# A minibinder at the loops of a ChrR-like cupin

The target is a ChrR-like cupin domain-containing protein from Alphaproteobacteria, possibly a single domain of it. The site consists mostly of loops, rich in proline, glycine and alanine.

Target sequence: MQMDPADSKKVVLDTDALDWQPGPEAGVDIKPLHEFGDEKVMLMRILAGTRIARHRHEAGTELFVLDGTLADEDGTYGKGAWQRQPAGSVHEPFSEQGCVFYVKKGHFV

Starting minibinder, 79 residues: SKLIIKLIKELLKKLEKYPDVSDKALENISNYAKIFERLEKKGASEKTVKEALNSLKKYKKFYVPNVKKKVKDERLVGQ

Predicted complex (target, then binder):
């Protein structure tokens, strides 16, 4: 998404007015919010019944659970849980009941 | 959800014949079938199933080439 490629202007979005778009993985939907260089910011939804194959994050990732429950091999995380995952982290996330979270990637090394 | 799963498997069988459909797209459509299987097994609500169905519809639109039926699509192609 290239609304402000110089990243020089205030951005305000009503995310409830945005439509969910399909992500590259089955059962993972996204609402892109911002991109600048390698930084990507989005809302992400993992649908109930989704299991995501084990994968390695190429960049640092921060997330904040907004609704439902996100789970991985280390635990379960409900609304209000905040995580910071360094580049090279390996995860196999899933959500039995579904979840929505804010995620920012690529803003640190 | 049994009907949705059957339709997805029929879709996969058709899509395997088209060279412009990537292996990743086929894998993801198959993974949608697994999602619906899990939802049916646990008796998921109609709302939950509808959300998954809408996600699948959008995934197919964005990542899977539109396969046109010969009879209906010939009128559109001729324009």
């Amino acid at each position: 998404m290239q609304m402000d490629p110089a990243d020089s202007k205030k951005v305000v979005l009503d995310t409830d007015a945005l439509d969910w778009q399909p992500g590259p993985e089955a059962g993972v939907d996204i609402k892109p919010l911002h991109e600048f260089g390698d930084e990507k910011v989005m809302l992400m939804r993992i649908l109930a019944g989704t299991r995501i194959a084990r994968h390695r994050h190429e960049a640092g990732t921060e997330l904040f659970v907004l609704d439902g429950t996100l789970a991985d091999e280390d635990g379960t995380y409900g609304k209000g849980a905040w995580q910071r995952q360094p580049a090279g982290s390996v995860h196999e996330p899933f959500s039995e009941q579904g979840c929505v979270f804010y995620v920012k990637k690529g803003h640190f090394v | 959800s049994k009907l949705i799963i059957k339709l997805i498997k029929e879709l996969l069988k058709k899509l395997e014949k088209y060279p412009d459909v990537s292996d990743k797209a086929l894998e993801n459509i198959s993974n949608y079938a697994k999602i619906f299987e899990r939802l049916e097994k646990k008796g998921a609500s109609e709302k939950t199933v509808k959300e998954a169905l809408n996600s699948l519809k959008k995934y197919k639109k964005f990542y899977v080439p539109n396969v046109k039926k010969k009879v209906k699509d010939e009128r559109l192609v001729g324009q």

The binder's helix 2 lies across target P24–G27 and A48–R51, while its helix 3 covers the region around target P22. Every structure and outcome here is computed, and none is measured.

Each mutant is made from the best design so far, the incumbent, and compared with it. Residues belong to the binder unless marked as the target's.

## Where the helices meet the loops

Would Y32N+E51Q strengthen the binder's grip? Y32 rests on target A26 and G27 and hydrogen-bonds to the latter's backbone, while E51 grazes target R45 and L47.

Prediction: No, it weakens the grip greatly, and the starting design stays. No reliable bound arrangement emerges. Asparagine may be too small to cover the loop as a ring does, though E51Q could share the blame.

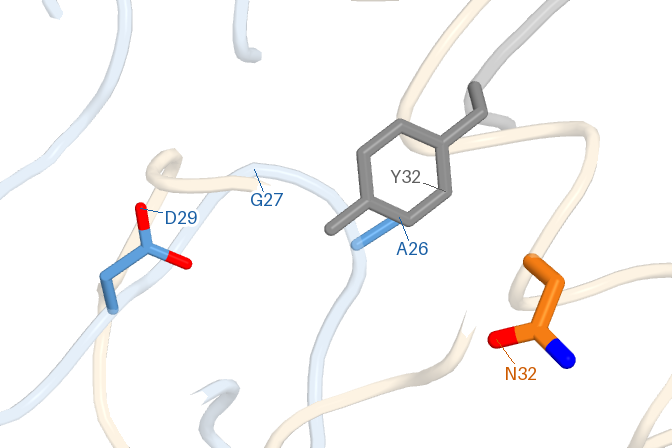
Y32N is overlaid on the earlier pose near target A26, G27 and D29, with the old side chain gray, the new one orange and target residues blue. Here and below, any dashes link polar atoms that lie close in one sampled model; only those that persist from model to model count as bonds in the text.

Is binding gained or reduced with F62Y+Y63F? Both original rings touch target P22, and Y63 also hydrogen-bonds to its backbone and meets target G23 and P24.

Prediction: Reduced, and sharply. Y62 still touches the proline and I35 picks up target A26, but F63 has no lasting contact. Disengaging that whole ring may matter more than losing the hydrogen bond itself.

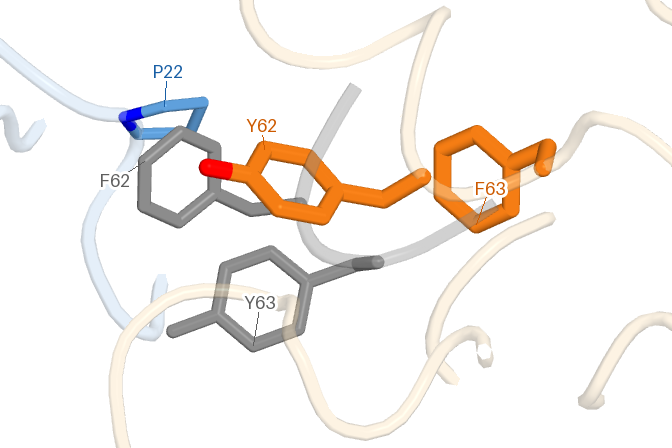
F62Y+Y63F is shown beside target P22, with the old binder overlaid on the new pose.

If L39R+E51L were made, would it lose grip? L39 sits against target A48, and E51 skims target R45 and L47.

Prediction: Yes, its grip would loosen greatly. The mutant cannot be placed with confidence. A long, charged arginine plausibly suits the small alanine patch poorly, but its effect is not separated from that of E51L.

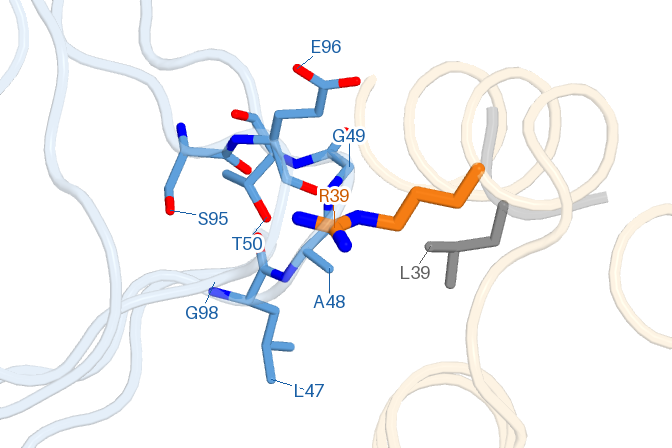
L39R is overlaid on the earlier pose near target L47, A48, G49 and E96.

Does L39E+F62D bind less well than the incumbent? L39 and F62 supply nonpolar contact with target A48 and P22, respectively.

Prediction: Yes, far less well. No dependable complex forms in the model. Carboxylates are costly to strip of water, which may make this pair a poor cover for nonpolar surface.

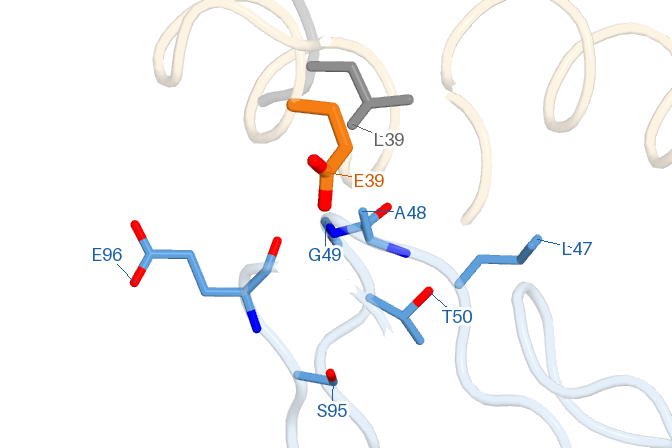
L39E is overlaid on the earlier pose near target L47, A48, G49 and E96.

## Around the target's prolines and glycines

Is this a worse binder after Y59F+F62E? Both Y59 and F62 lean on target P22.

Prediction: No, it binds about the same, and the incumbent stays. F59 shifts to target P24, E62 keeps touching target P22, and I35 adds target A26. Position 62 apparently needs no ring, perhaps because glutamate's methylene groups can reach the proline.

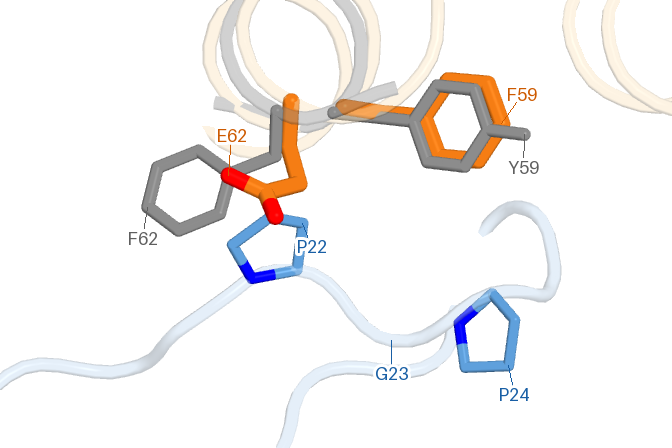
Y59F+F62E is shown with target P22, G23 and P24.

What does Y32K+R38L do to binding? Y32 covers target A26 and G27. R38 hydrogen-bonds to the backbone of target G49 and lies against target R51, despite their like charges.

Prediction: It impairs binding severely. The mutant finds no convincing placement. Any relief from charge repulsion seems outweighed by giving up a ring and the backbone hydrogen bonds of both residues.

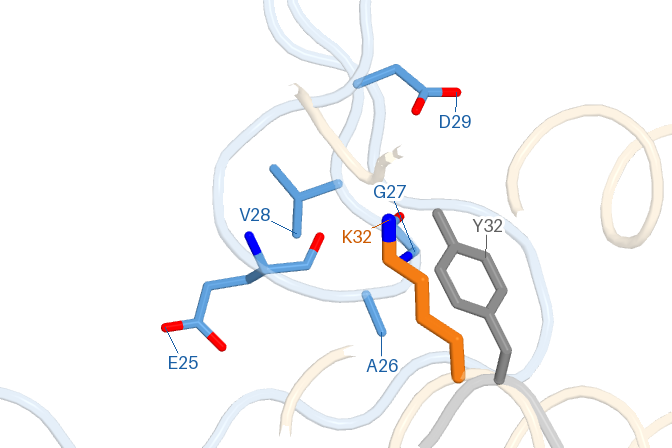
Y32K is overlaid on the earlier pose beside target E25 through D29.

Would V49I+K58Q strengthen the grip? V49 makes no regular contact, while K58 hydrogen-bonds to the backbone of target W20 and touches target P22.

Prediction: No, binding stays roughly where it was, and neither substitution is kept. Q58 retains only the proline contact, Y63 loses its hydrogen bond to target P22, and I35 gains target A26. These helix 3 hydrogen bonds appear dispensable.

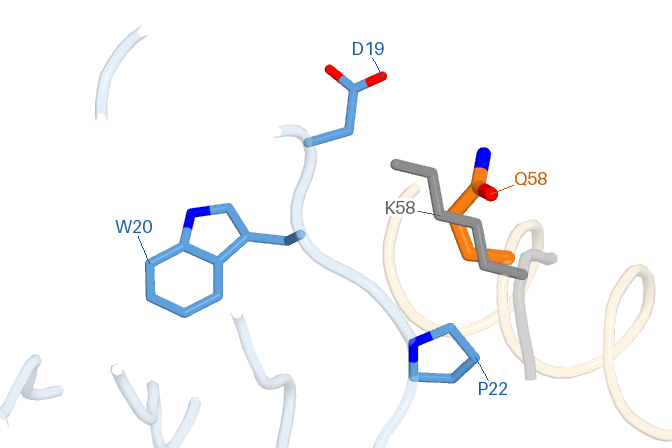
K58Q is shown with target D19, W20 and P22.

Is binding gained or reduced with N31Q+R38Y? N31 only brushes target A26, whereas R38 engages target G49 and R51.

Prediction: Reduced. Q31 settles against target A26, and Y38 touches target G49, F94 and E96, hydrogen-bonding to the last. However, K24 loses its salt bridge to target E25, I35 leaves target G49, and Y63 loses its hydrogen bond. The new contacts may come at the price of a poorer overall fit.

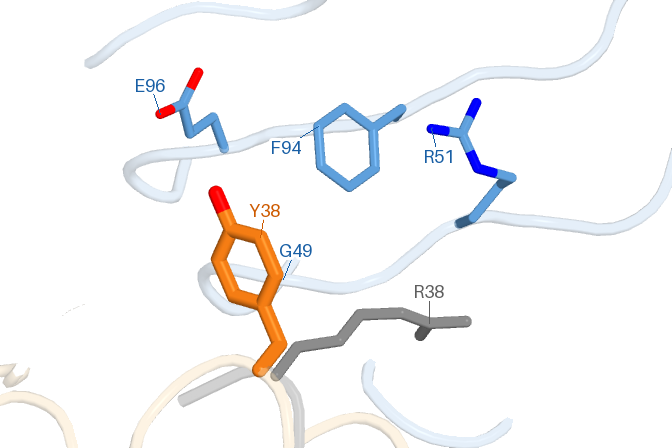
R38Y is shown with target G49, R51, F94 and E96.

If K42N+F62K were made, would it lose grip? K42 hydrogen-bonds to the backbone of target E96, and F62 lies against target P22.

Prediction: No, its grip would tighten, and this mutant becomes the incumbent. N42 lets go of the target, K62 keeps the proline contact, I35 gains target A26, and Y63 loses its hydrogen bond. Lysine may lay its carbon chain on the proline with its charge in water, but the contacts do not clearly explain the gain.

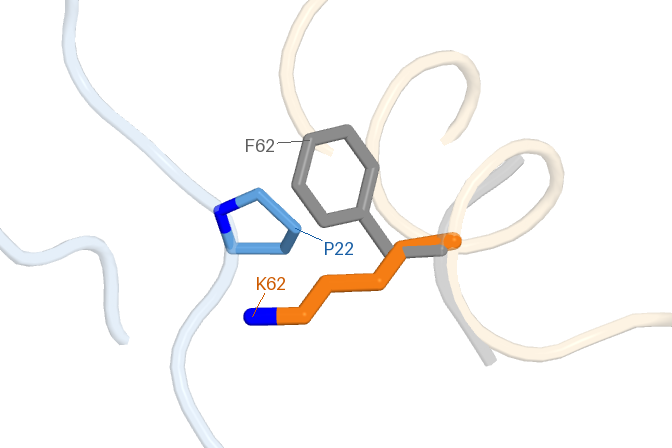
F62K is shown beside target P22.

## The contact face and the scaffold behind it

Does K6R+V64I bind less well than the new incumbent? Neither K6, in helix 1, nor V64, in a loop, touches the target consistently.

Prediction: No, about as well, so the incumbent stands. Both replacements preserve the original chemistry and stay off the interface, which probably explains the tie.

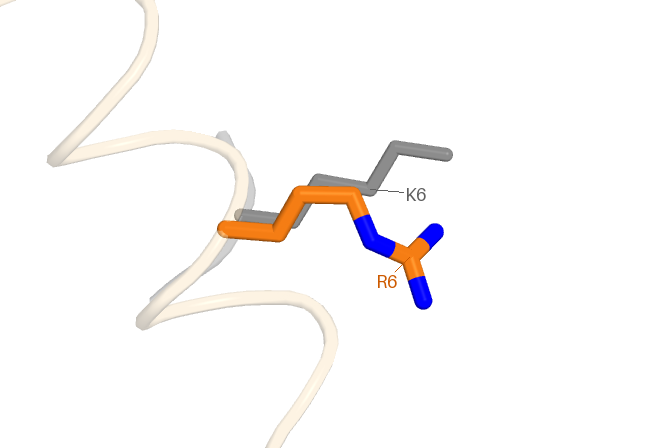
K6R is shown with no target residue close enough to draw.

Is this a worse binder after Y32H+K58W? Y32 holds target A26 and G27, and K58 reaches target W20 and P22.

Prediction: Yes, it binds far worse. Its position on the target becomes uncertain. Histidine may be too small and polar to replace tyrosine, or tryptophan too bulky at position 58.

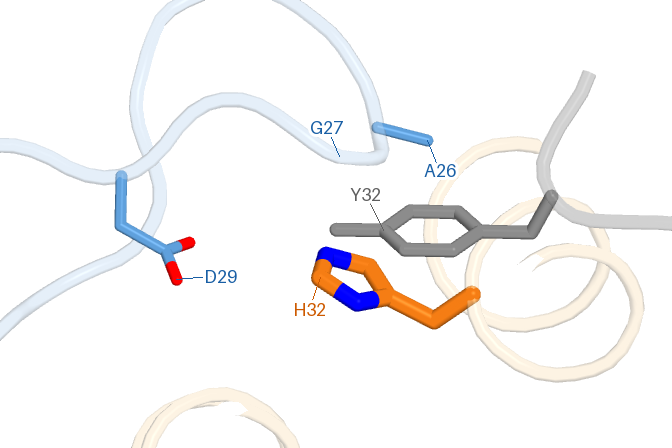
Y32H is shown with target A26, G27 and D29.

What does L12D+K60L do to binding? L12, in helix 1, and K60, in helix 3, both lack persistent target contacts.

Prediction: It enhances binding, and both substitutions join the incumbent. Neither new residue engages the target, so contacts do not explain this. A change in how the helices sit together is one possibility.

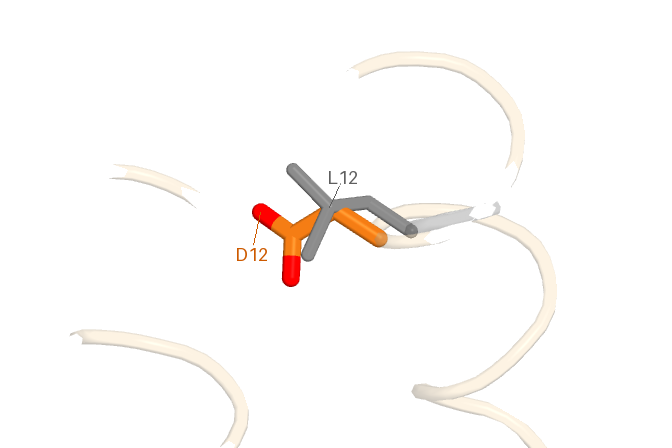
L12D is shown with no target residue in drawing range.

Would E16P+E40Q strengthen the grip? E16, in helix 1, and E40, in helix 2, lie outside the interface.

Prediction: No, binding stays roughly where it was, and the pair is set aside. The new residues also stay clear of the target. Proline often disrupts helices, but seems tolerated here.

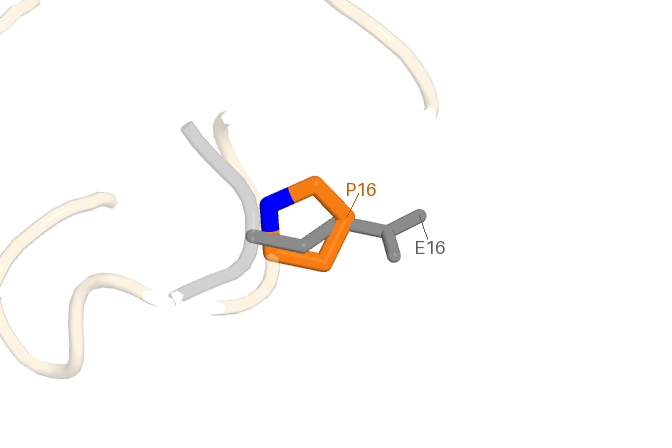
E16P is shown, too far from the target for any of its residues to appear.

Is binding gained or reduced with N28F+L39H? N28 hydrogen-bonds to the backbone of target P24 and A26, and L39 touches target A48.

Prediction: Reduced. F28 lies along target P24–A26 without those bonds, and H39 trades nonpolar contact for a hydrogen bond to the backbone of target A48. K24 loses its salt bridge, and I35 loses target A26. The original amide and leucine probably fit these loops better, though their contributions cannot be separated.

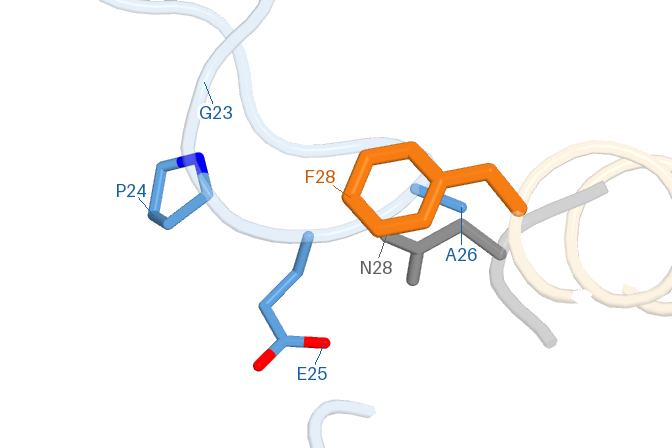
N28F is shown with target G23, P24, E25 and A26.

## The rim and outer surface

If E46D+N54E were made, would it lose grip? E46 and N54 sit in helix 3 without a stable hold on the target.

Prediction: No, its grip stays about the same, and the incumbent remains. Neither replacement gains a contact, so the added negative charge probably faces solvent.

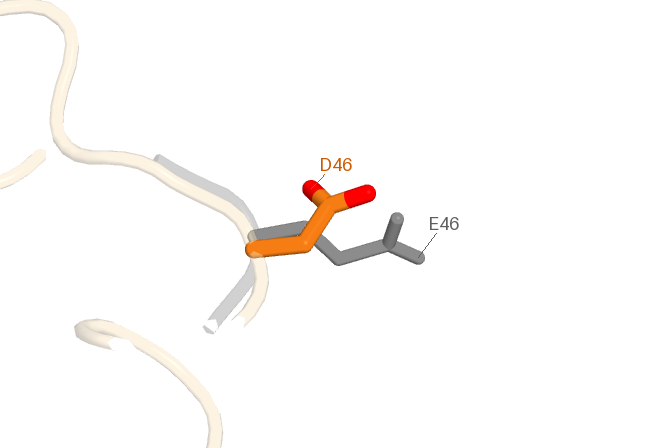
E46D is shown with no target residue near enough to include.

Does K50E+K69E bind less well than the incumbent? K50, in helix 3, and K69, in a loop, have no regular partner on the target.

Prediction: No, about as well, and it is not carried forward. The glutamates find no partner either, suggesting that charge matters little at these positions.

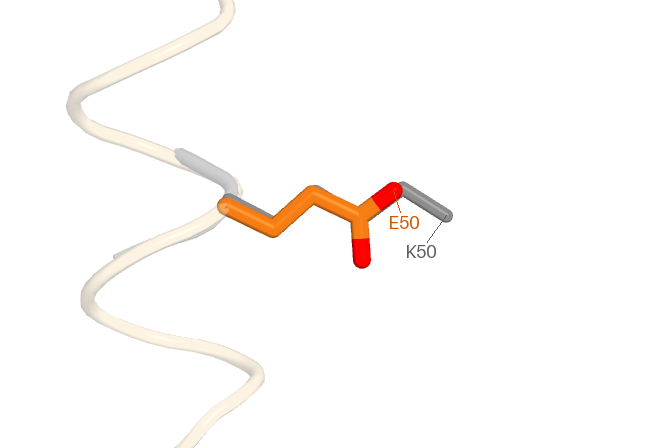
K50E is shown with the target out of drawing range.

Is this a worse binder after S1G+N42K? Neither the terminal S1 nor N42, in helix 2, maintains contact with the target.

Prediction: No, it binds about the same, and the incumbent holds. The restored K42 just grazes target E96. Since this reversal costs little, F62K probably supplies the earlier gain from K42N+F62K, provided S1G masks nothing.

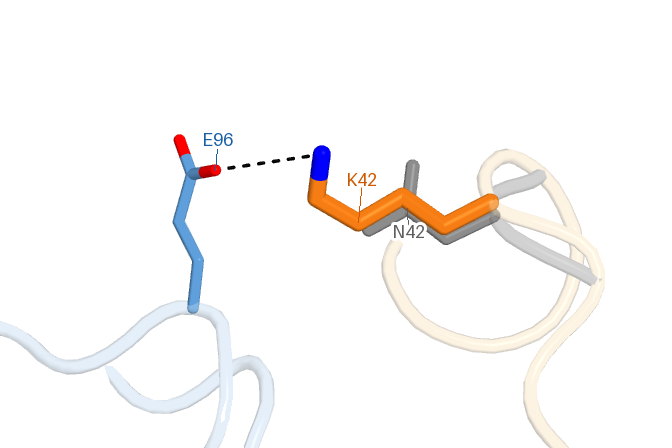
N42K is shown beside target E96.

## The whole interface

The best design carries L12D+K42N+K60L+F62K. It is predicted to bind better than the start, with a confidently modelled interface.

Final sequence: SKLIIKLIKELDKKLEKYPDVSDKALENISNYAKIFERLEKNGASEKTVKEALNSLKKYLKKYVPNVKKKVKDERLVGQ

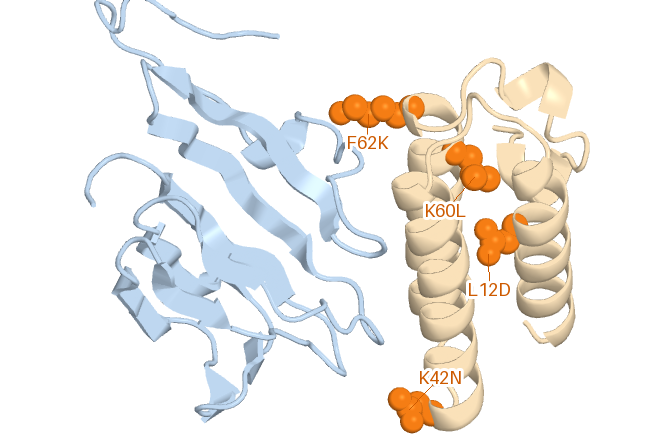
The final complex has the target in pale blue and the binder in pale orange, with side chains that differ from the start as orange spheres.

What, then, does this target want? On helix 2, the predictions favor side chains that cover small loop residues and hydrogen-bond to exposed backbone: an amide at 28 for target P24 and A26, tyrosine at 32 for target G27, and arginine at 38 for target G49. Nonpolar I35 and L39 cover target A48–T50, while K24 pairs with target E25.

On helix 3, they favor surrounding target P22, with rings at 59 and 63 and flexible chains at 58 and 62, where lysine appears useful. Keeping Y63 in contact seems more important than keeping its hydrogen bond. Nearby, S55 hydrogen-bonds to target D29 and E51 rests against target L47.

The predictions argue against replacing Y32, putting charged or polar residues at 39, introducing rings at 28 or 38, and combining F62Y with Y63F. Each warning comes from paired substitutions, so blame on any single position remains an inference.